Sequence edits in a minibinder against a cyanobacterial PIN domain protein

The target is a PIN domain-containing protein from Cyanophyceae.

Target sequence: MDTHCWLWWFSQPELLSEEAIACIVDEANEVWFSVASVWEMGIKVAIGKLPLPEPLDSYISSRMVQLGARSLDISVNHAIQAAALPLHHRDPFDRLLIAQAQIENMTIVTADNMFSQYQDISILWAANS

Starting binder sequence: MSEAEREFLGVLQALVNYYLKKYGPGNGEARRRILRIREESIAYYRRNLHLTNRDNLRYAYRRLKALGDEVEAQRRRQ

Structure prediction before any mutation:
Amino acid sequence: MDTHCWLWWFSQPELLSEEAIACIVDEANEVWFSVASVWEMGIKVAIGKLPLPEPLDSYISSRMVQLGARSLDISVNHAIQAAALPLHHRDPFDRLLIAQAQIENMTIVTADNMFSQYQDISILWAANS
Amino acid sequence: MSEAEREFLGVLQALVNYYLKKYGPGNGEARRRILRIREESIAYYRRNLHLTNRDNLRYAYRRLKALGDEVEAQRRRQ
Repeated sequence: MDTHCWLWWFSQPELLSEEAIACIVDEANEVWFSVASVWEMGIKVAIGKLPLPEPLDSYISSRMVQLGARSLDISVNHAIQAAALPLHHRDPFDRLLIAQAQIENMTIVTADNMFSQYQDISILWAANS
Repeated sequence: MSEAEREFLGVLQALVNYYLKKYGPGNGEARRRILRIREESIAYYRRNLHLTNRDNLRYAYRRLKALGDEVEAQRRRQ
């Protein structure tokens, strides 16, 4: 899941597609949240761009338990591959998600169509139309 | 209300609204069944607080999916 899909699930689930909700609730799927997205949220909180109902660490830990999600660490290989990606997308957090999805063979849940310009990733669209 | 319950009700309503928009217009029976599934899913959640929100939402989703499949089959016969 990318950062926006996390936030939408807990605060604005009406923005999620039925397909995204169905995938997230499916018992056969493991739901992962990247440490890159945690870092992105931390920056946004620090600069006043992301209001949360509680401090970041308790927000993340409680929602991980509620959703049954696992955290995905950033490896050296993730970082190297993110740096080598074609320059379609310049956001370093999104580049890390792309690299993680490629290396770990994971589907990215996102509404950002720029992700479709990269090869060897599976995308599940988070927003309707 | 708790944060876990807020999460459950919010996601449940998002699913219900999707099915109402897709199958509710011109089909009062489908609309009533969708709204009944919502109420029964809330009751199920309250009896099953030991289950995760994913588990309780999966129960609701399976029932909404089955209803949607029935409505689609009816449309093909017409």

All structures and outcomes here are computed predictions rather than measurements, and real binding may differ.

The first candidate makes the edit E7L in helix 1, where the binder's Glu7 hydrogen-bonds to target Trp9 and Gln66 and rests against Phe10. Does this leave the target bound more firmly than the starting sequence does?

Prediction: No, far less firmly. No reliable binding pose emerges. Leucine cannot make those side-chain hydrogen bonds and may fit poorly, but the cause is unclear. The start remains the parent sequence.

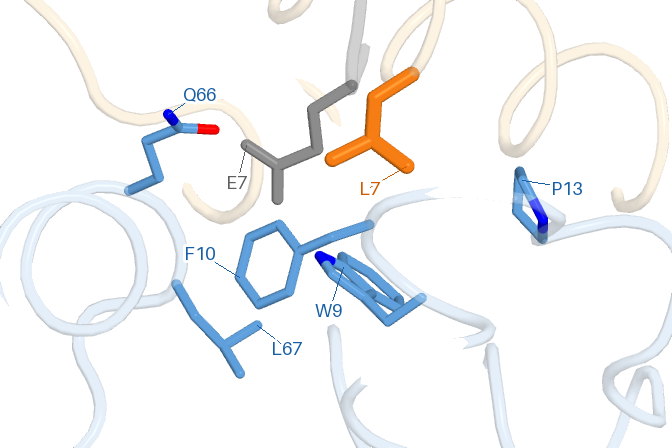
E7L, with the old side chain gray, the new one orange, and target residues including Trp9, Phe10 and Gln66 blue. These views use one predicted model apiece and draw its polar contacts as dashes; only those that persist from model to model count as bonds in the text.

E7I/R54M changes that same glutamate along with Arg54 in helix 3, which hydrogen-bonds to the target backbone at Ile24, Asp26 and Asn29. Is this binder weaker or stronger?

Prediction: Neither. The binder shifts, placing Ile7 against target Phe10 and Met54 against Trp9, Val25 and Leu67. New nonpolar packing may offset the lost hydrogen bonds. The parent sequence stays.

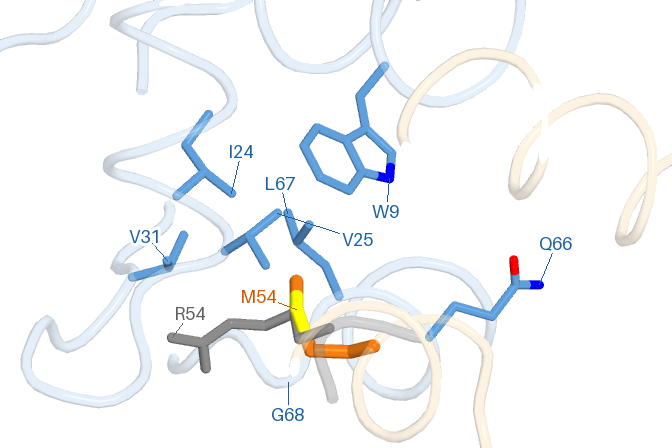
R54M among target Trp9, Ile24, Val25 and Leu67.

In helix 1, Tyr18 leans on target Glu18 and Tyr19 hydrogen-bonds to it. Would you expect Y18I/H-bond-altering Y19H to destabilise the complex?

Prediction: No, the complex is likely stabilised. Ile18 keeps the packing, while His19 only grazes the glutamate. Binder Lys22 now forms a salt bridge with it and Tyr61 lies against it, perhaps because the smaller side chains leave room. Both edits are carried forward.

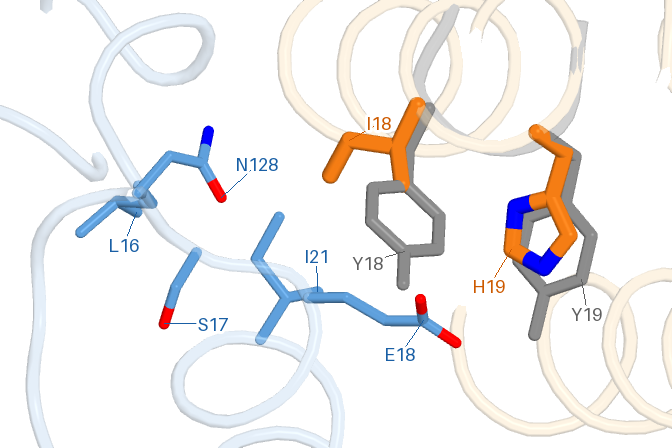
Y18I/Y19H near target Glu18 and Ile21.

Ala14 in helix 1 sits against target Pro13. Imagine a candidate differing from the parent sequence only by A14L. How would its affinity compare?

Prediction: Much lower affinity. The binder finds no dependable placement, which suggests too little space beside the proline for leucine. Ala14 stays.

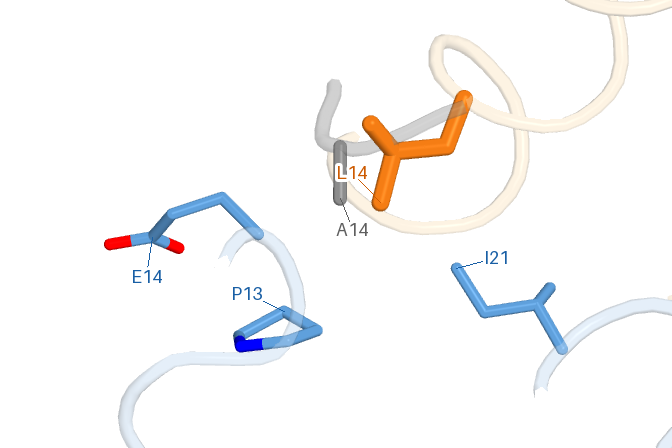
A14L beside target Pro13, Glu14 and Ile21.

In helix 1, Glu3 forms a salt bridge with target Arg63, and Glu7 hydrogen-bonds to target Trp9 and Gln66. Do you estimate that E3M/E7D improves, impairs or maintains binding?

Prediction: Likely improves. Met3 moves onto target Pro53, while Asp7 holds Phe10 and Gln66. Binder Asn53 and Arg54 also gain hydrogen bonds to Gln66. The shorter acid may let helix 3 approach, though neither edit is tested alone here. Both join the parent sequence.

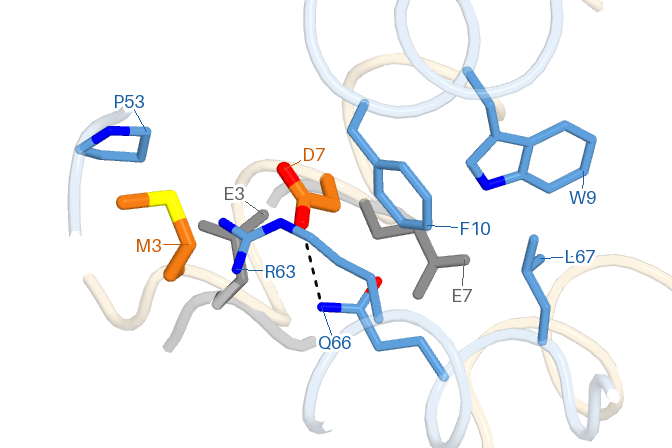
E3M/E7D with target Phe10, Pro53, Arg63 and Gln66.

Val11 in helix 1 nestles among target Trp9, Pro13 and Ile21, whereas Ile42 in helix 2 makes no lasting target contact. Does V11T/I42V hold the target more firmly than the parent sequence does?

Prediction: No, less firmly. Thr11 retains only Trp9, and Val42 remains off the interface. A hydroxyl probably suits this nonpolar patch poorly, although an effect of I42V cannot be excluded. Neither edit is kept.

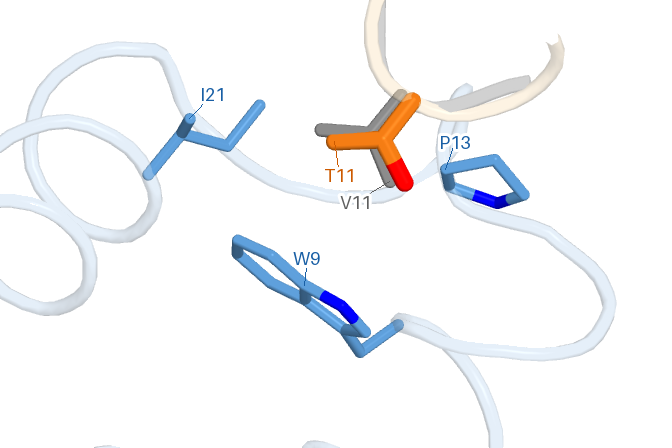
V11T facing target Trp9, Pro13 and Ile21.

Leu57 in helix 3 touches target Trp9. Weaker or stronger: the binder with L57I?

Prediction: Stronger. Ile57 reaches target Val25 as well as Trp9. Branching nearer the backbone seems to fit this hydrophobic surface better, even though binder Arg58 loses its salt bridge to target Glu27. The edit is carried forward.

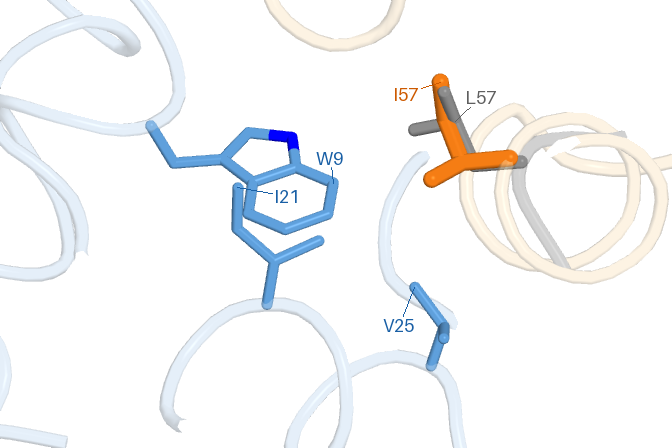
L57I with target Trp9, Ile21 and Val25.

In helix 3, Arg54 bonds to the target backbone at Ile24, Asp26 and Asn29, and Arg62 pairs with target Glu27. Would you expect R54I/R62Y to destabilise the complex?

Prediction: Yes, it is likely destabilised severely. Ile54 meets target Trp9, Val25 and Leu67, and Tyr62 bonds to the Glu27 backbone. These contacts apparently cannot replace the arginines' polar bonds, and binder Tyr61 also loses target Glu18. Both arginines stay.

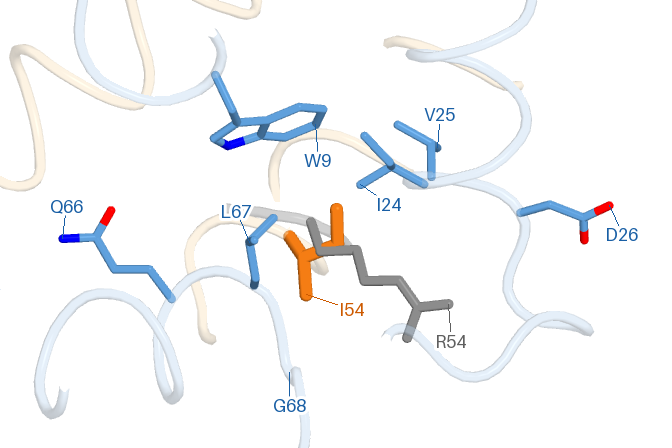
R54I near target Trp9, Val25, Asp26 and Leu67.

Ala4 in helix 1 only brushes target Gln66, while binder Arg54 grips the target backbone. Imagine the parent sequence with A4I/R54M. How would its affinity compare?

Prediction: Much lower affinity, with no convincing pose. Met54 is tolerated alongside E7I in an earlier background, so bulk at position 4 or the changed surroundings may matter. The pair is dropped.

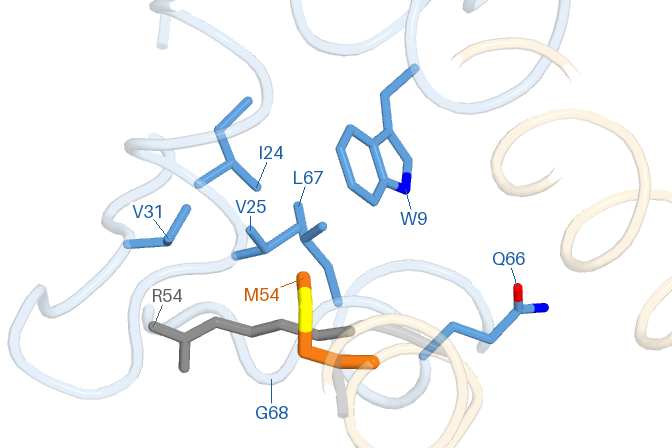
R54M beside target Ile24, Val25, Gln66 and Leu67.

Binder Asp7 touches target Phe10 and hydrogen-bonds to Gln66, and Arg54 supplies its backbone hydrogen bonds. Would D7Y/R54G improve, impair or maintain binding?

Prediction: Likely impairs, by a wide margin. No trustworthy complex forms. Glycine removes the arginine's side chain and may loosen helix 3, while tyrosine may crowd its site, but their effects cannot be separated. Neither is retained.

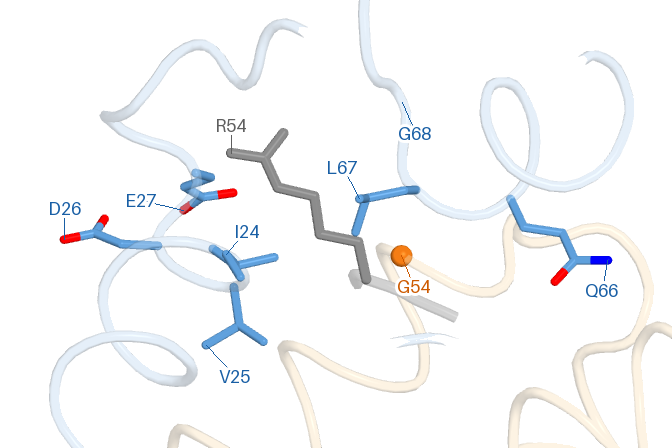
R54G opposite target Ile24, Val25 and Asp26.

D7M/V11L replaces binder Asp7, which contacts target Phe10 and Gln66, and Val11, which contacts target Trp9, Pro13 and Ile21. Is the target bound more firmly?

Prediction: No, far less firmly. Met7 lies against Phe10 and Arg63 without the Gln66 hydrogen bond, and Leu11 loses Ile21. Binder Asn53, Arg54 and Ile57 also lose contacts, suggesting that the longer side chains disturb the seating of helix 3. The parent sequence stands.

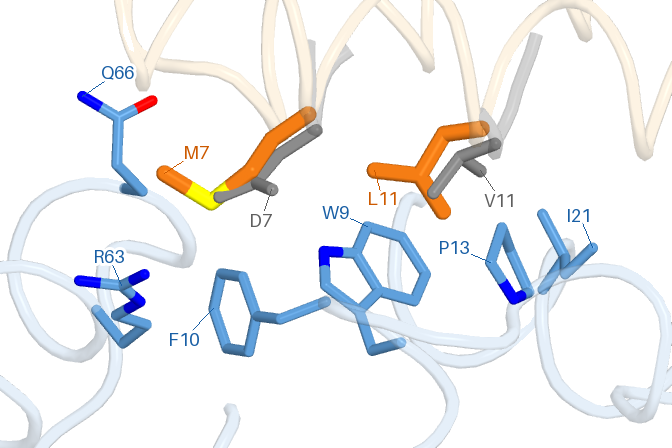
D7M/V11L with target Trp9, Phe10, Pro13 and Arg63.

Leu15 in helix 1 rests on target Ile21. Weaker or stronger: the binder with L15F?

Prediction: Much weaker. The binder cannot be placed with confidence, possibly because a rigid aromatic ring is too large for this spot. Leu15 remains.

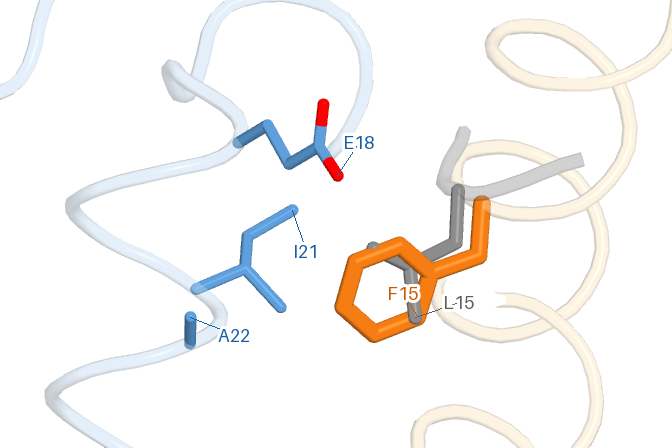
L15F near target Glu18, Ile21 and Ala22.

D7K reverses the charge of binder Asp7, which sits against target Phe10 and Gln66. Would you expect it to destabilise the complex?

Prediction: Yes, it is likely destabilised greatly. The binder takes a different pose, with Lys7 bonding to the target backbone at Ile24, Asp26 and Asn29, where binder Arg54 normally sits. A positive charge may be unwelcome at the original site near target Arg63. The edit is discarded.

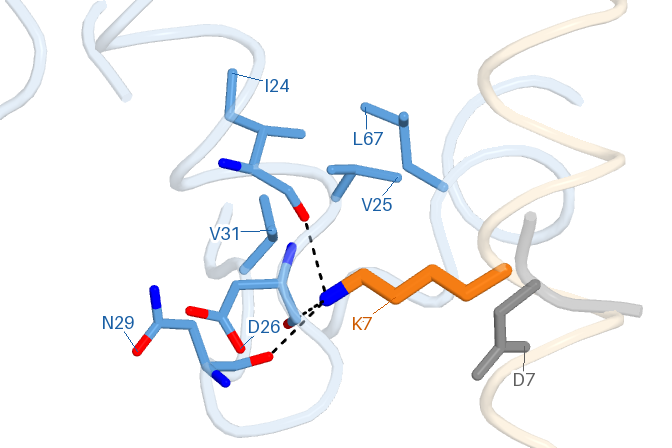
D7K near target Ile24, Asp26 and Asn29, with the old binder laid onto the new pose.

His19 in helix 1 makes only glancing contact with target Glu18. Imagine changing the parent sequence only by H19K. How would affinity compare?

Prediction: Higher affinity. Lys19 forms a salt bridge with Glu18, plausibly because it is longer and more reliably charged than histidine. Binder Arg58 regains its bridge to target Glu27, while Tyr61 gives up its Glu18 hydrogen bond and gains contact with Val25. The edit is carried forward.

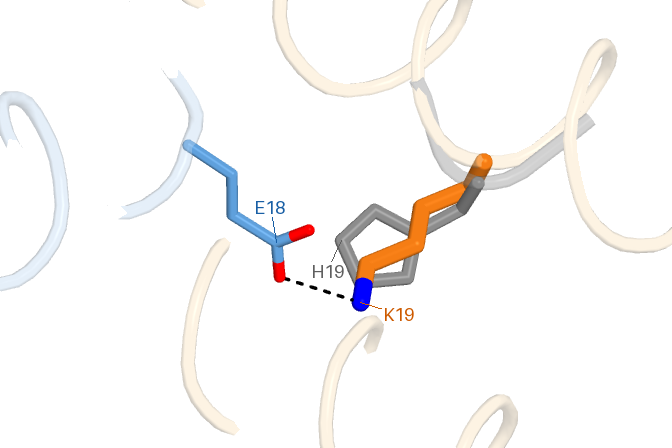
H19K facing target Glu18.

Binder Asp7 now pairs with target Arg63 besides contacting Phe10 and Gln66, and Val11 touches target Trp9 and Pro13. Do you estimate that D7W/V11W improves, impairs or maintains binding?

Prediction: Likely impairs, and heavily. Trp7 covers target Trp9, Phe10 and Arg63, and Trp11 spreads as far as Leu16, Ile24 and Leu67. Yet the aspartate's polar bonds vanish, binder Ala14 leaves target Pro13, and binder Ile57 leaves Trp9. The large rings probably wedge their neighbours away. Neither is kept.

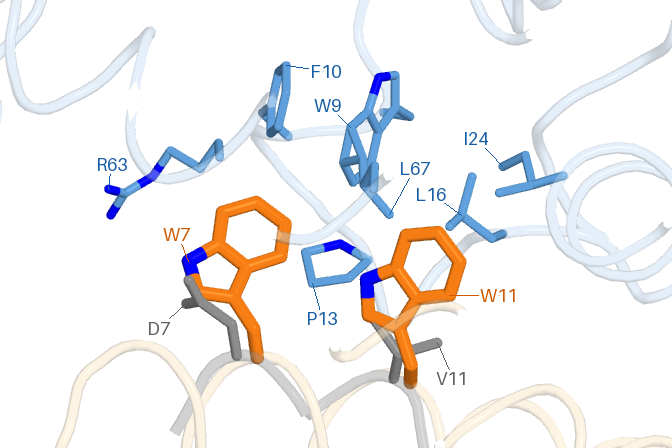
D7W/V11W against target Trp9, Phe10, Pro13, Leu16 and Arg63.

In helix 1, Val11 meets target Trp9 and Pro13, and Ile18 meets target Glu18. Does V11I/I18K leave the target bound more firmly?

Prediction: No, much less firmly. Ile11 keeps the same partners, and Lys18 even adds hydrogen bonds to target Asn128 and the Leu16 backbone. The contacts do not explain the decline. The parent sequence is unchanged.

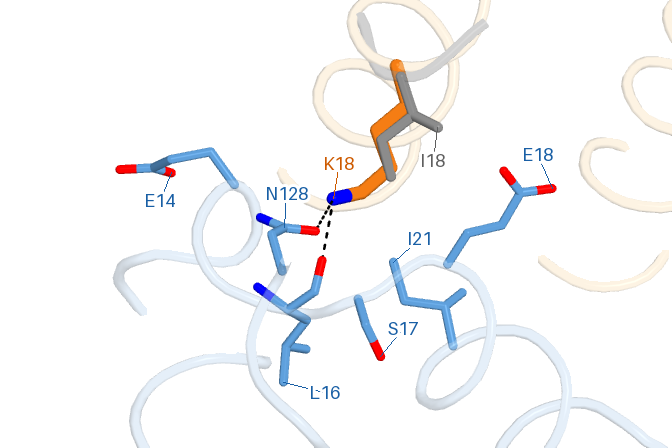
I18K with target Leu16, Glu18 and Asn128.

Binder Asp7 engages target Phe10, Arg63 and Gln66, while Ile57 spans target Trp9 and Val25. Weaker or stronger: the binder with D7E/I57L, which restores both starting residues?

Prediction: Weaker. Glu7 keeps Phe10 and the Arg63 salt bridge but loses Gln66, and Leu57 loses Val25. Side-chain length or branching thus seems to matter even when the chemistry is conserved. Asp7 and Ile57 stay.

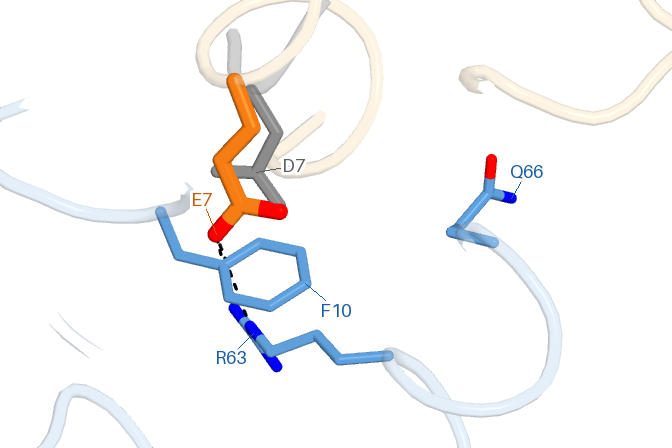
D7E among target Phe10, Arg63 and Gln66.

The best candidate overall carries E3M/E7D/Y18I/Y19K/L57I and is predicted to bind far better than the start, with a confidently modelled interface.

Final binder sequence: MSMAERDFLGVLQALVNIKLKKYGPGNGEARRRILRIREESIAYYRRNLHLTNRDNIRYAYRRLKALGDEVEAQRRRQ

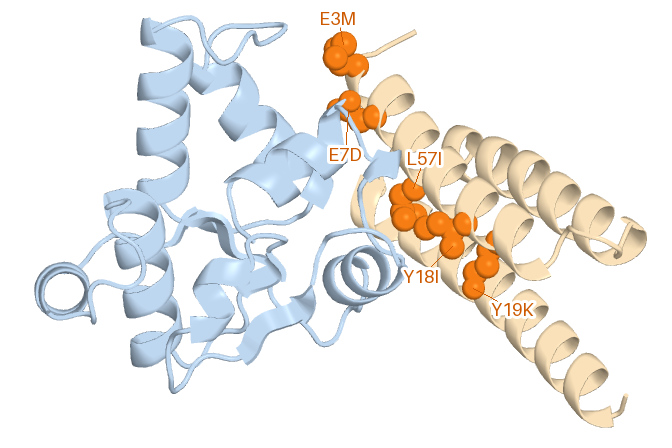
The final complex, with the target pale blue, the binder pale orange and side chains that differ from the start as orange spheres.

The predictions favor a binder that meets this target with helices 1 and 3. They favor compact nonpolar side chains, Val11, Ala14, Leu15 and Ile57, over target Trp9, Pro13, Ile21 and Val25, with binder Met3, Ile18 and Tyr61 extending the packing.

Around that patch, they favor a short acid at binder position 7 for target Arg63 and Gln66, Asn53 for Gln66, and Arg54 for the target backbone at Ile24, Asp26 and Asn29. Binder Lys19 and Lys22 complement target Glu18, as Arg58 and Arg62 do Glu27. They disfavor extra bulk at binder positions 14 and 15 and leucine or lysine at 7. On the evidence of paired edits, they also argue against larger or polar replacements for Val11 and, in most settings, against giving up Arg54.